Substitutions in a minibinder against an Eisenbergiella recombinase

The target was a recombinase from Eisenbergiella, possibly a single domain of it.

Target sequence: MKKKAWLYYHIDAPEDSHGTLKGQRQQLMDYAEQMGFEVAGSSCDIGNPLIGGETGLSSFYEAVTQGKADILLLVNPSCIFRNQDKYKQFLAFISLCKIQIYSPLSGRINFYQ

Starting binder sequence: SSISMEEMLRRIIDAVEQLAEITQIIADILEEIRNSPDPESPANRGFLRLAVFAYSLSVKRLTREIRETYEEWLN

The two are predicted to dock like this:
């Protein structure tokens, strides 16, 4: 059975969204096809993804709790490190749920080793 | 049966070891929240909610895997 991947896009500012989002989408879709992952869905954050209530990253968490996703795909993981409290939440979630994380730039990512 | 006893035990032991690991992880998270300067802060409430749901989901998956592996060997 194919692993189900969630595509997470991050855009630093709204004015760059079309070009940057299209680029990230293409990279992640190509990588999912290359790895044989089924694309389960996607979400996006602009600026700091860890500010406020519902975010694109929280959409990923909900997808996992509903059994819709097993894997997180993202291009640049540095956006997740921007808020220490939310980063700890992310680490806890992926550790507790045994989520695998991949980037087309580096392959399998381990955030805490 | 479709799997050997050795394979069944290997798969169950692996799942039990994963259960032990994630149980320690959530215990550490809960203690950290309890010992924080403001356990009821919005950040800690979000952390708690996420940890409880993630742990509950993983326990459900792992215990189902254990039961199904045993039943696969039995049948």
């Amino acid at each position: 059975m194919k692993k189900k991947a969630w595509l997470y896009y991050h855009i630093d500012a709204p004015e760059d969204s079309h070009g940057t989002l299209k680029g990230q989408r293409q990279q992640l879709m190509d990588y999912a096809e290359q790895m044989g992952f089924e694309v389960a869905g996607s979400s996006c954050d602009i600026g700091n993804p860890l500010i406020g209530g519902e975010t694109g990253l929280s959409s990923f968490y909900e997808a996992v709790t509903q059994g819709k996703a097993d894997i997180l795909l993202l291009v640049n993981p540095s956006c997740i490190f921007r808020n220490q409290d939310k980063y700890k939440q992310f680490l806890a979630f992926i550790s507790l749920c045994k989520i695998q994380i991949y980037s087309p730039l580096s392959g399998r990512i381990n955030f805490y080793q | 049966s479709s799997i050997s006893m050795e394979e069944m035990l290997r798969r169950i032991i692996d799942a039990v070891e994963q259960l032990a690991e994630i149980t320690q992880i959530i215990a550490d998270i809960l203690e950290e929240i309890r010992n924080s300067p403001d356990p009821e802060s919005p950040a800690n409430r979000g952390f708690l909610r996420l940890a409880v749901f993630a742990y509950s989901l993983s326990v459900k998956r792992l215990t189902r895997e254990i039961r199904e592996t045993y039943e696969e060997w039995l049948n």

Every verdict on binding below came from assessing predicted structures, so neither structures nor outcomes were measured.

Round 1 tested A54W on the starting design, the first template, and there was reason to expect much weaker binding. A54, in the binder's second helix, had rested its methyl group against target F93 and L96. With tryptophan there, the binder could no longer be placed reliably on the target. The likely explanation was steric: a site that fits alanine closely may have no room for a double ring.

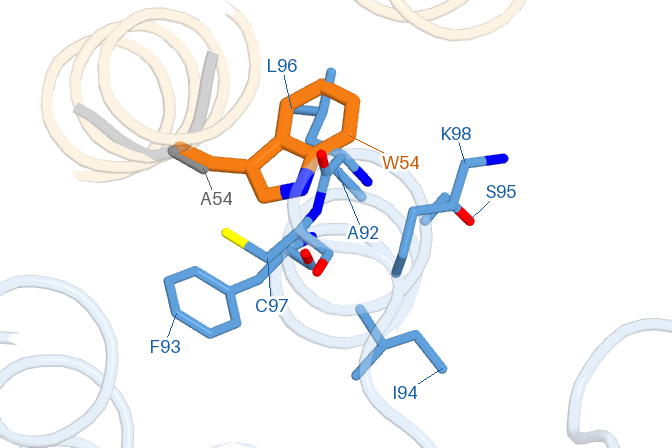
A54W beside target F93 and L96, with the variant laid onto the template's pose, the old side chain in gray, the new one in orange and target residues in blue. Only one of the repeated predictions is pictured each time, with dashes for its possible hydrogen bonds; the text follows the consensus of the predictions, so the two can differ.

Carrying I22K in round 2, the binder was predicted to be much weaker than the template. I22, in the first helix, had made a hydrophobic contact with target L96, whereas the variant had no dependable bound arrangement. Lysine probably brought a charge into a nonpolar spot, where it would lose water without gaining a partner.

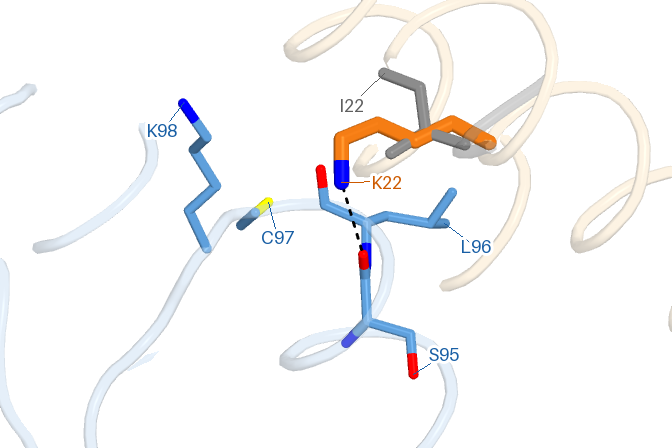
I22K near target S95, L96, C97 and K98.

Round 3 compared V16I, G46E and F47R together against the template, and predicted binding came out worse. In the second helix, F47 had lain against target K88, Q89 and A92, and G46 had grazed target Q89. V16, in the first helix, had no consistent contact. The variant's placement was uncertain. Losing the aromatic ring was a plausible cause, but no single substitution could be blamed.

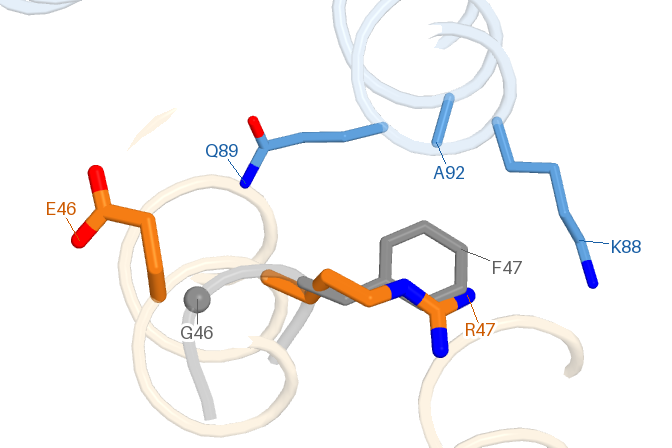
F47R and G46E near target K88, Q89 and A92.

Per the model, the round 4 combination of I26W, I29L and G46L probably impaired recognition of the target. In the first helix, I26 had brushed target L96 and I29 had sat against target A92, while G46 lay at the edge of the interface. No trustworthy complex emerged. Added bulk or altered branching may have disturbed the fit, but these effects could not be separated.

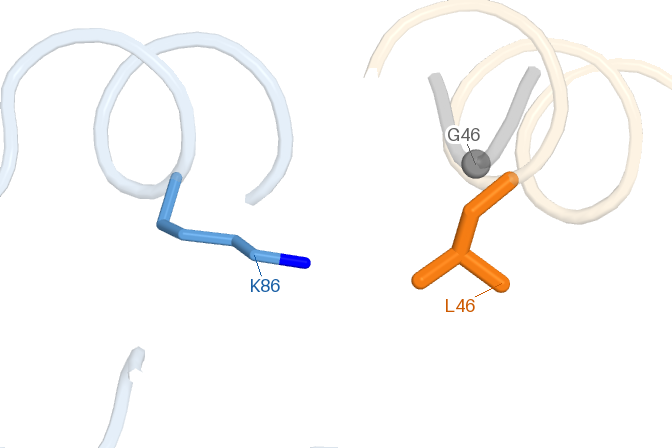
G46L near target K86, with the variant laid onto the template's pose.

In round 5, there was reason to expect that E21Y made binding weaker. E21, in the first helix, had formed a salt bridge with K98 in a target loop, and the tyrosine variant could not be positioned with confidence. A neutral ring cannot supply the opposite charge, which suggested that the acidic group mattered here. The starting design remained the template.

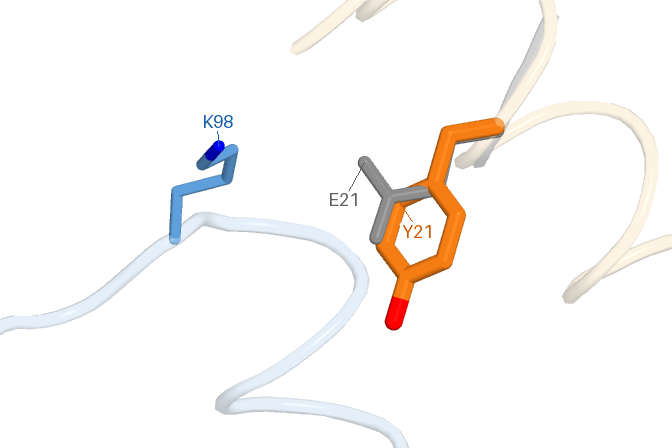
E21Y beside target K98.

Carrying F53K in round 6, the binder was predicted to be stronger than the template. F53, in the second helix, had made no lasting contact, whereas K53 lay against target T65. Elsewhere, binder F47 lost touch with target K88, and binder L57 with target V64. A polar side chain probably suited this peripheral position better than an unpartnered hydrophobic ring. F53K was carried forward in the new template.

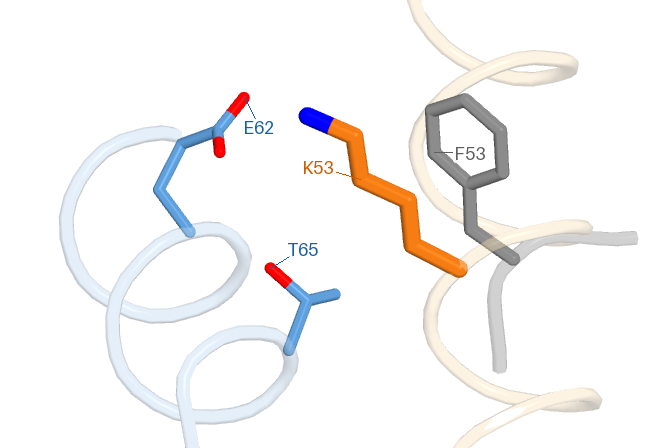
F53K near target E62 and T65.

Round 7 set F47S against this template, and modelled binding was worse. The binder's phenylalanine had rested on target Q89, and serine formed a hydrogen bond with that residue instead. The bond apparently did not repay the loss of a broad nonpolar surface. Exposed hydrogen bonds often add little, because water can satisfy the same groups.

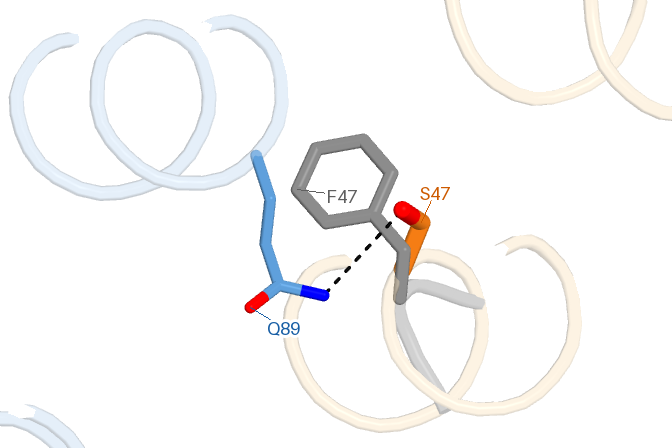
F47S beside target Q89, with the old binder laid onto the new pose.

Per the model, F47Y in round 8 probably left recognition of the target intact. Where F47 had met target Q89, tyrosine also reached target K88 and A92. Binder A43 gained contact with target D85, binder L57 regained target V64, and binder K53 formed a salt bridge with target E62. Keeping the ring seemed sufficient, and the extra contacts brought no evident benefit. The template kept F47.

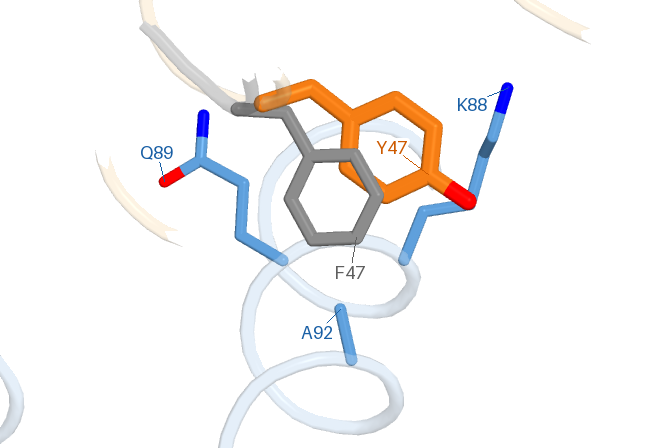
F47Y near target K88, Q89 and A92, with the old binder laid onto the new pose.

Round 9 gave reason to expect that E32L made binding much weaker. E32, in the first helix, had formed a salt bridge with target K88, while leucine simply leaned on target K88 and Q89. Binder F47 gained contact with target F93, but binder S58 lost its hydrogen bond to the backbone of target L96. A hydrophobic group among polar neighbours may have shifted the binder, costing more than the charge pair alone.

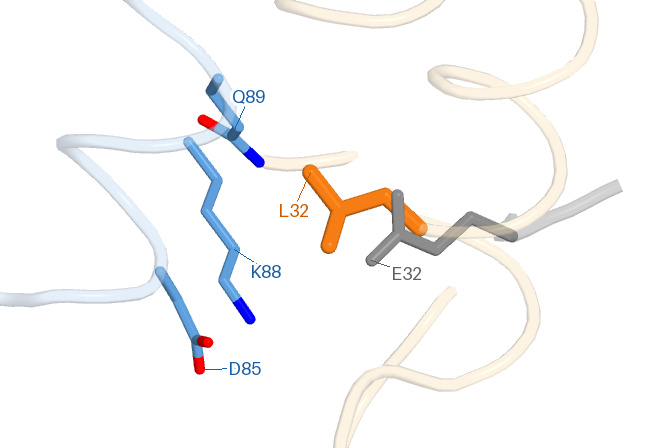
E32L near target D85, K88 and Q89.

Carrying Q18E, I22L and Y55L in round 10, the binder was expected to be much weaker than the template. In the first helix, positions 18 and 22 kept their respective contacts with target K98 and L96. In the second, Y55 had pressed against target L96, which L55 only skimmed. Poorer coverage of that leucine may have contributed, but so modest a change did not explain the size of the loss or single out a substitution.

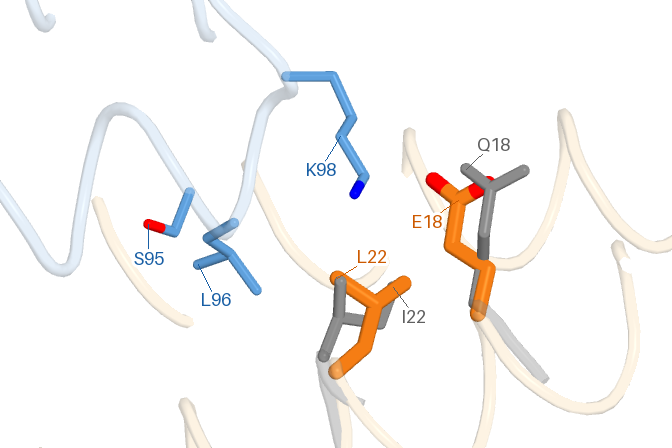
I22L and Q18E near target S95, L96 and K98.

Round 11 compared I29N with the template, and computed binding was worse. The first-helix isoleucine had fitted against target A92, whereas asparagine hardly reached it. An alanine side chain offers an amide nothing to hydrogen bond with, so a nonpolar partner probably suited it better.

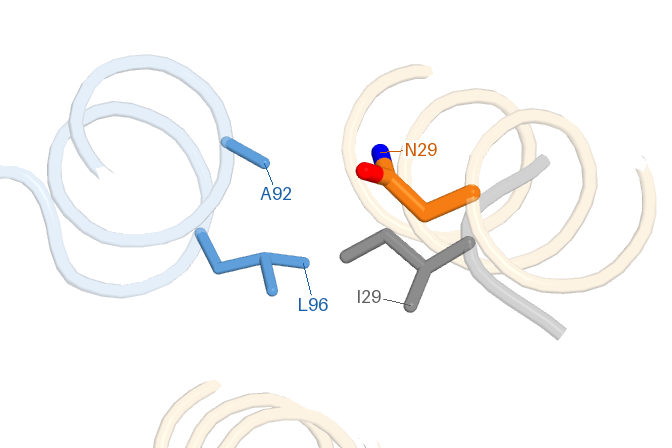
I29N near target A92 and L96.

Per the model, I26F, G46E and L57Y in round 12 probably enhanced recognition of the target by a large margin. L57, in the second helix, had touched only target T65, but Y57 spread across target V64, T65 and the loop residue G67. F26, like I26, merely brushed target L96, and E46 grazed target Q89 where glycine had made no stable contact. Binder F47 regained target K88, and binder K53 formed a salt bridge with target E62. The tyrosine's wider reach was a plausible contributor, although this round did not isolate it. All three substitutions joined F53K in the new template.

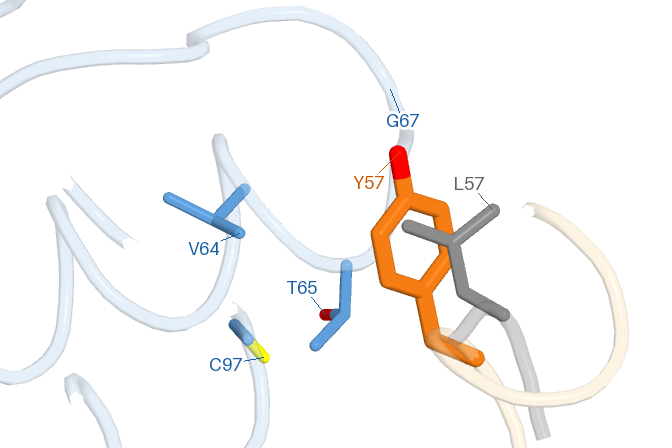
L57Y near target V64, T65, G67 and C97.

In round 13, there was reason to expect that K53N made binding neither stronger nor weaker. Asparagine gave up the lysine's salt bridge with target E62 and most of its contact with target T65. Meanwhile, binder E46 formed a salt bridge with target K86 and settled against target Q89. These gains may have compensated, or the benefit in round 6 may have come mainly from replacing phenylalanine with something polar. The template kept K53.

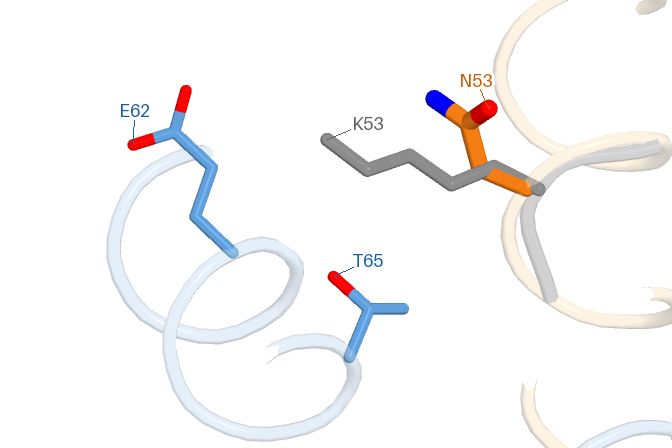
K53N near target E62 and T65.

Carrying L50I in round 14, the binder was predicted to be about as strong as the template. Both side chains at this second-helix position nestled against target Y61, Q89 and F93, although binder I29 lost a contact with target L96 in the variant. The site appeared to accept different branching when size and hydrophobicity were preserved. L50 was retained.

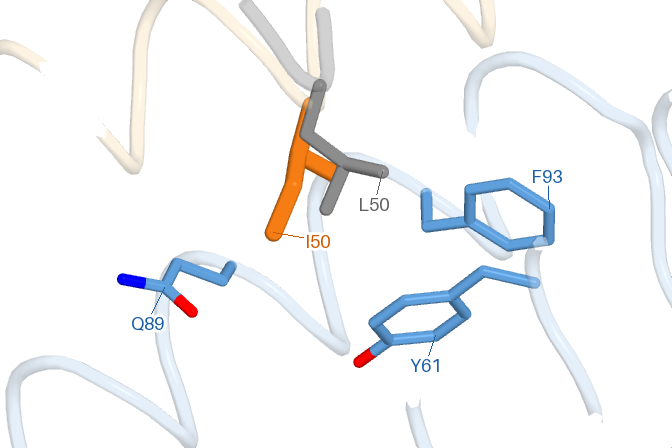
L50I near target Y61, Q89 and F93.

Round 15 set I25M, F47V and Y55R against the template, and predicted binding was roughly equivalent. Unlike I25, M25 in the first helix reached target S95 but not L96. V47 kept target K88 and Q89 but not A92, and R55 only skimmed target L96, where Y55 had rested. Binder I22 also lost target L96, binder L50 lost target F93, and binder E32 lost its salt bridge with target K88. In return, binder F26, A43 and E46 engaged target L96, D85 and Q89, respectively. The interface seemed to have redistributed its contacts, perhaps with F26 taking over coverage of the target leucine. None of these substitutions was carried forward.

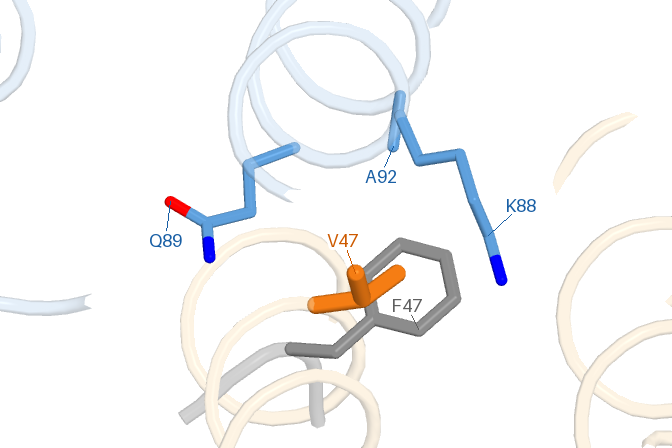
F47V near target K88, Q89 and A92.

Per the model, Y57V in round 16 probably impaired recognition of the target. Tyrosine had spanned target V64, T65 and G67, but valine reached only T65, and the salt bridge between binder K53 and target E62 disappeared. Both leucine and valine had now covered less of this patch than tyrosine. That supported a role for the larger ring in round 12, without showing that it supplied the whole gain.

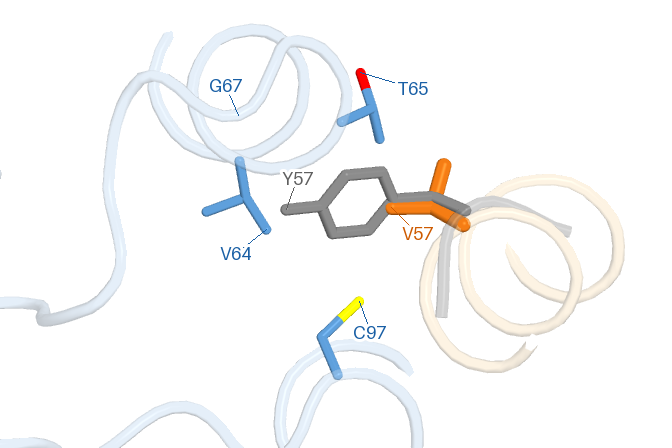
Y57V near target V64, T65, G67 and C97.

The best design overall was the template from round 12, carrying I26F, G46E, F53K and L57Y. It was predicted to bind much more strongly than the starting design, and its interface was modelled with confidence.

Final binder sequence: SSISMEEMLRRIIDAVEQLAEITQIFADILEEIRNSPDPESPANREFLRLAVKAYSYSVKRLTREIRETYEEWLN

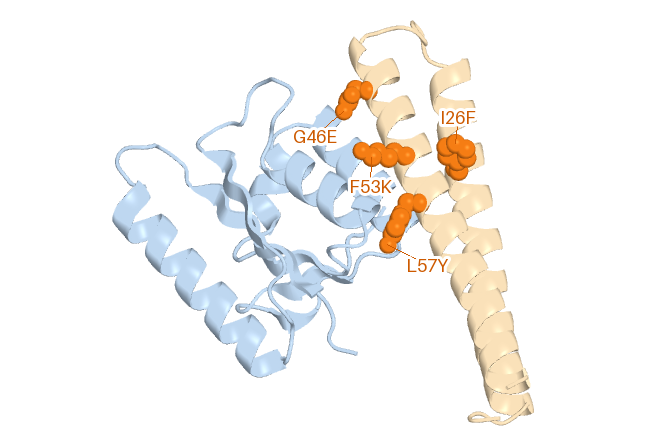
The whole final complex, with the target in pale blue, the binder in pale orange and the side chains that differ from the start as orange spheres.

The predictions favored a binder that covered target A92, F93 and L96 with closely fitting, largely nonpolar side chains. Binder I22, I25, I29, L50, A54 and Y55 supplied that surface, while S58 hydrogen bonded to the backbone of target L96. Binder position 54 appeared to need a small residue, and position 50 accepted leucine or isoleucine. Position 47 suited phenylalanine or tyrosine, with valine tolerated in the one combination tested. At position 57, the predictions favored a tyrosine reaching across target V64, T65 and G67.

Around that core, they favored glutamates at binder positions 21 and 32, facing target K98 and K88, and a polar residue such as lysine or asparagine at position 53. The changes they disfavored in the binder were great bulk at 54, a positive charge at 22, small polar residues at 29 or 47, a short side chain at 57, and a hydrophobic replacement for either of those glutamates.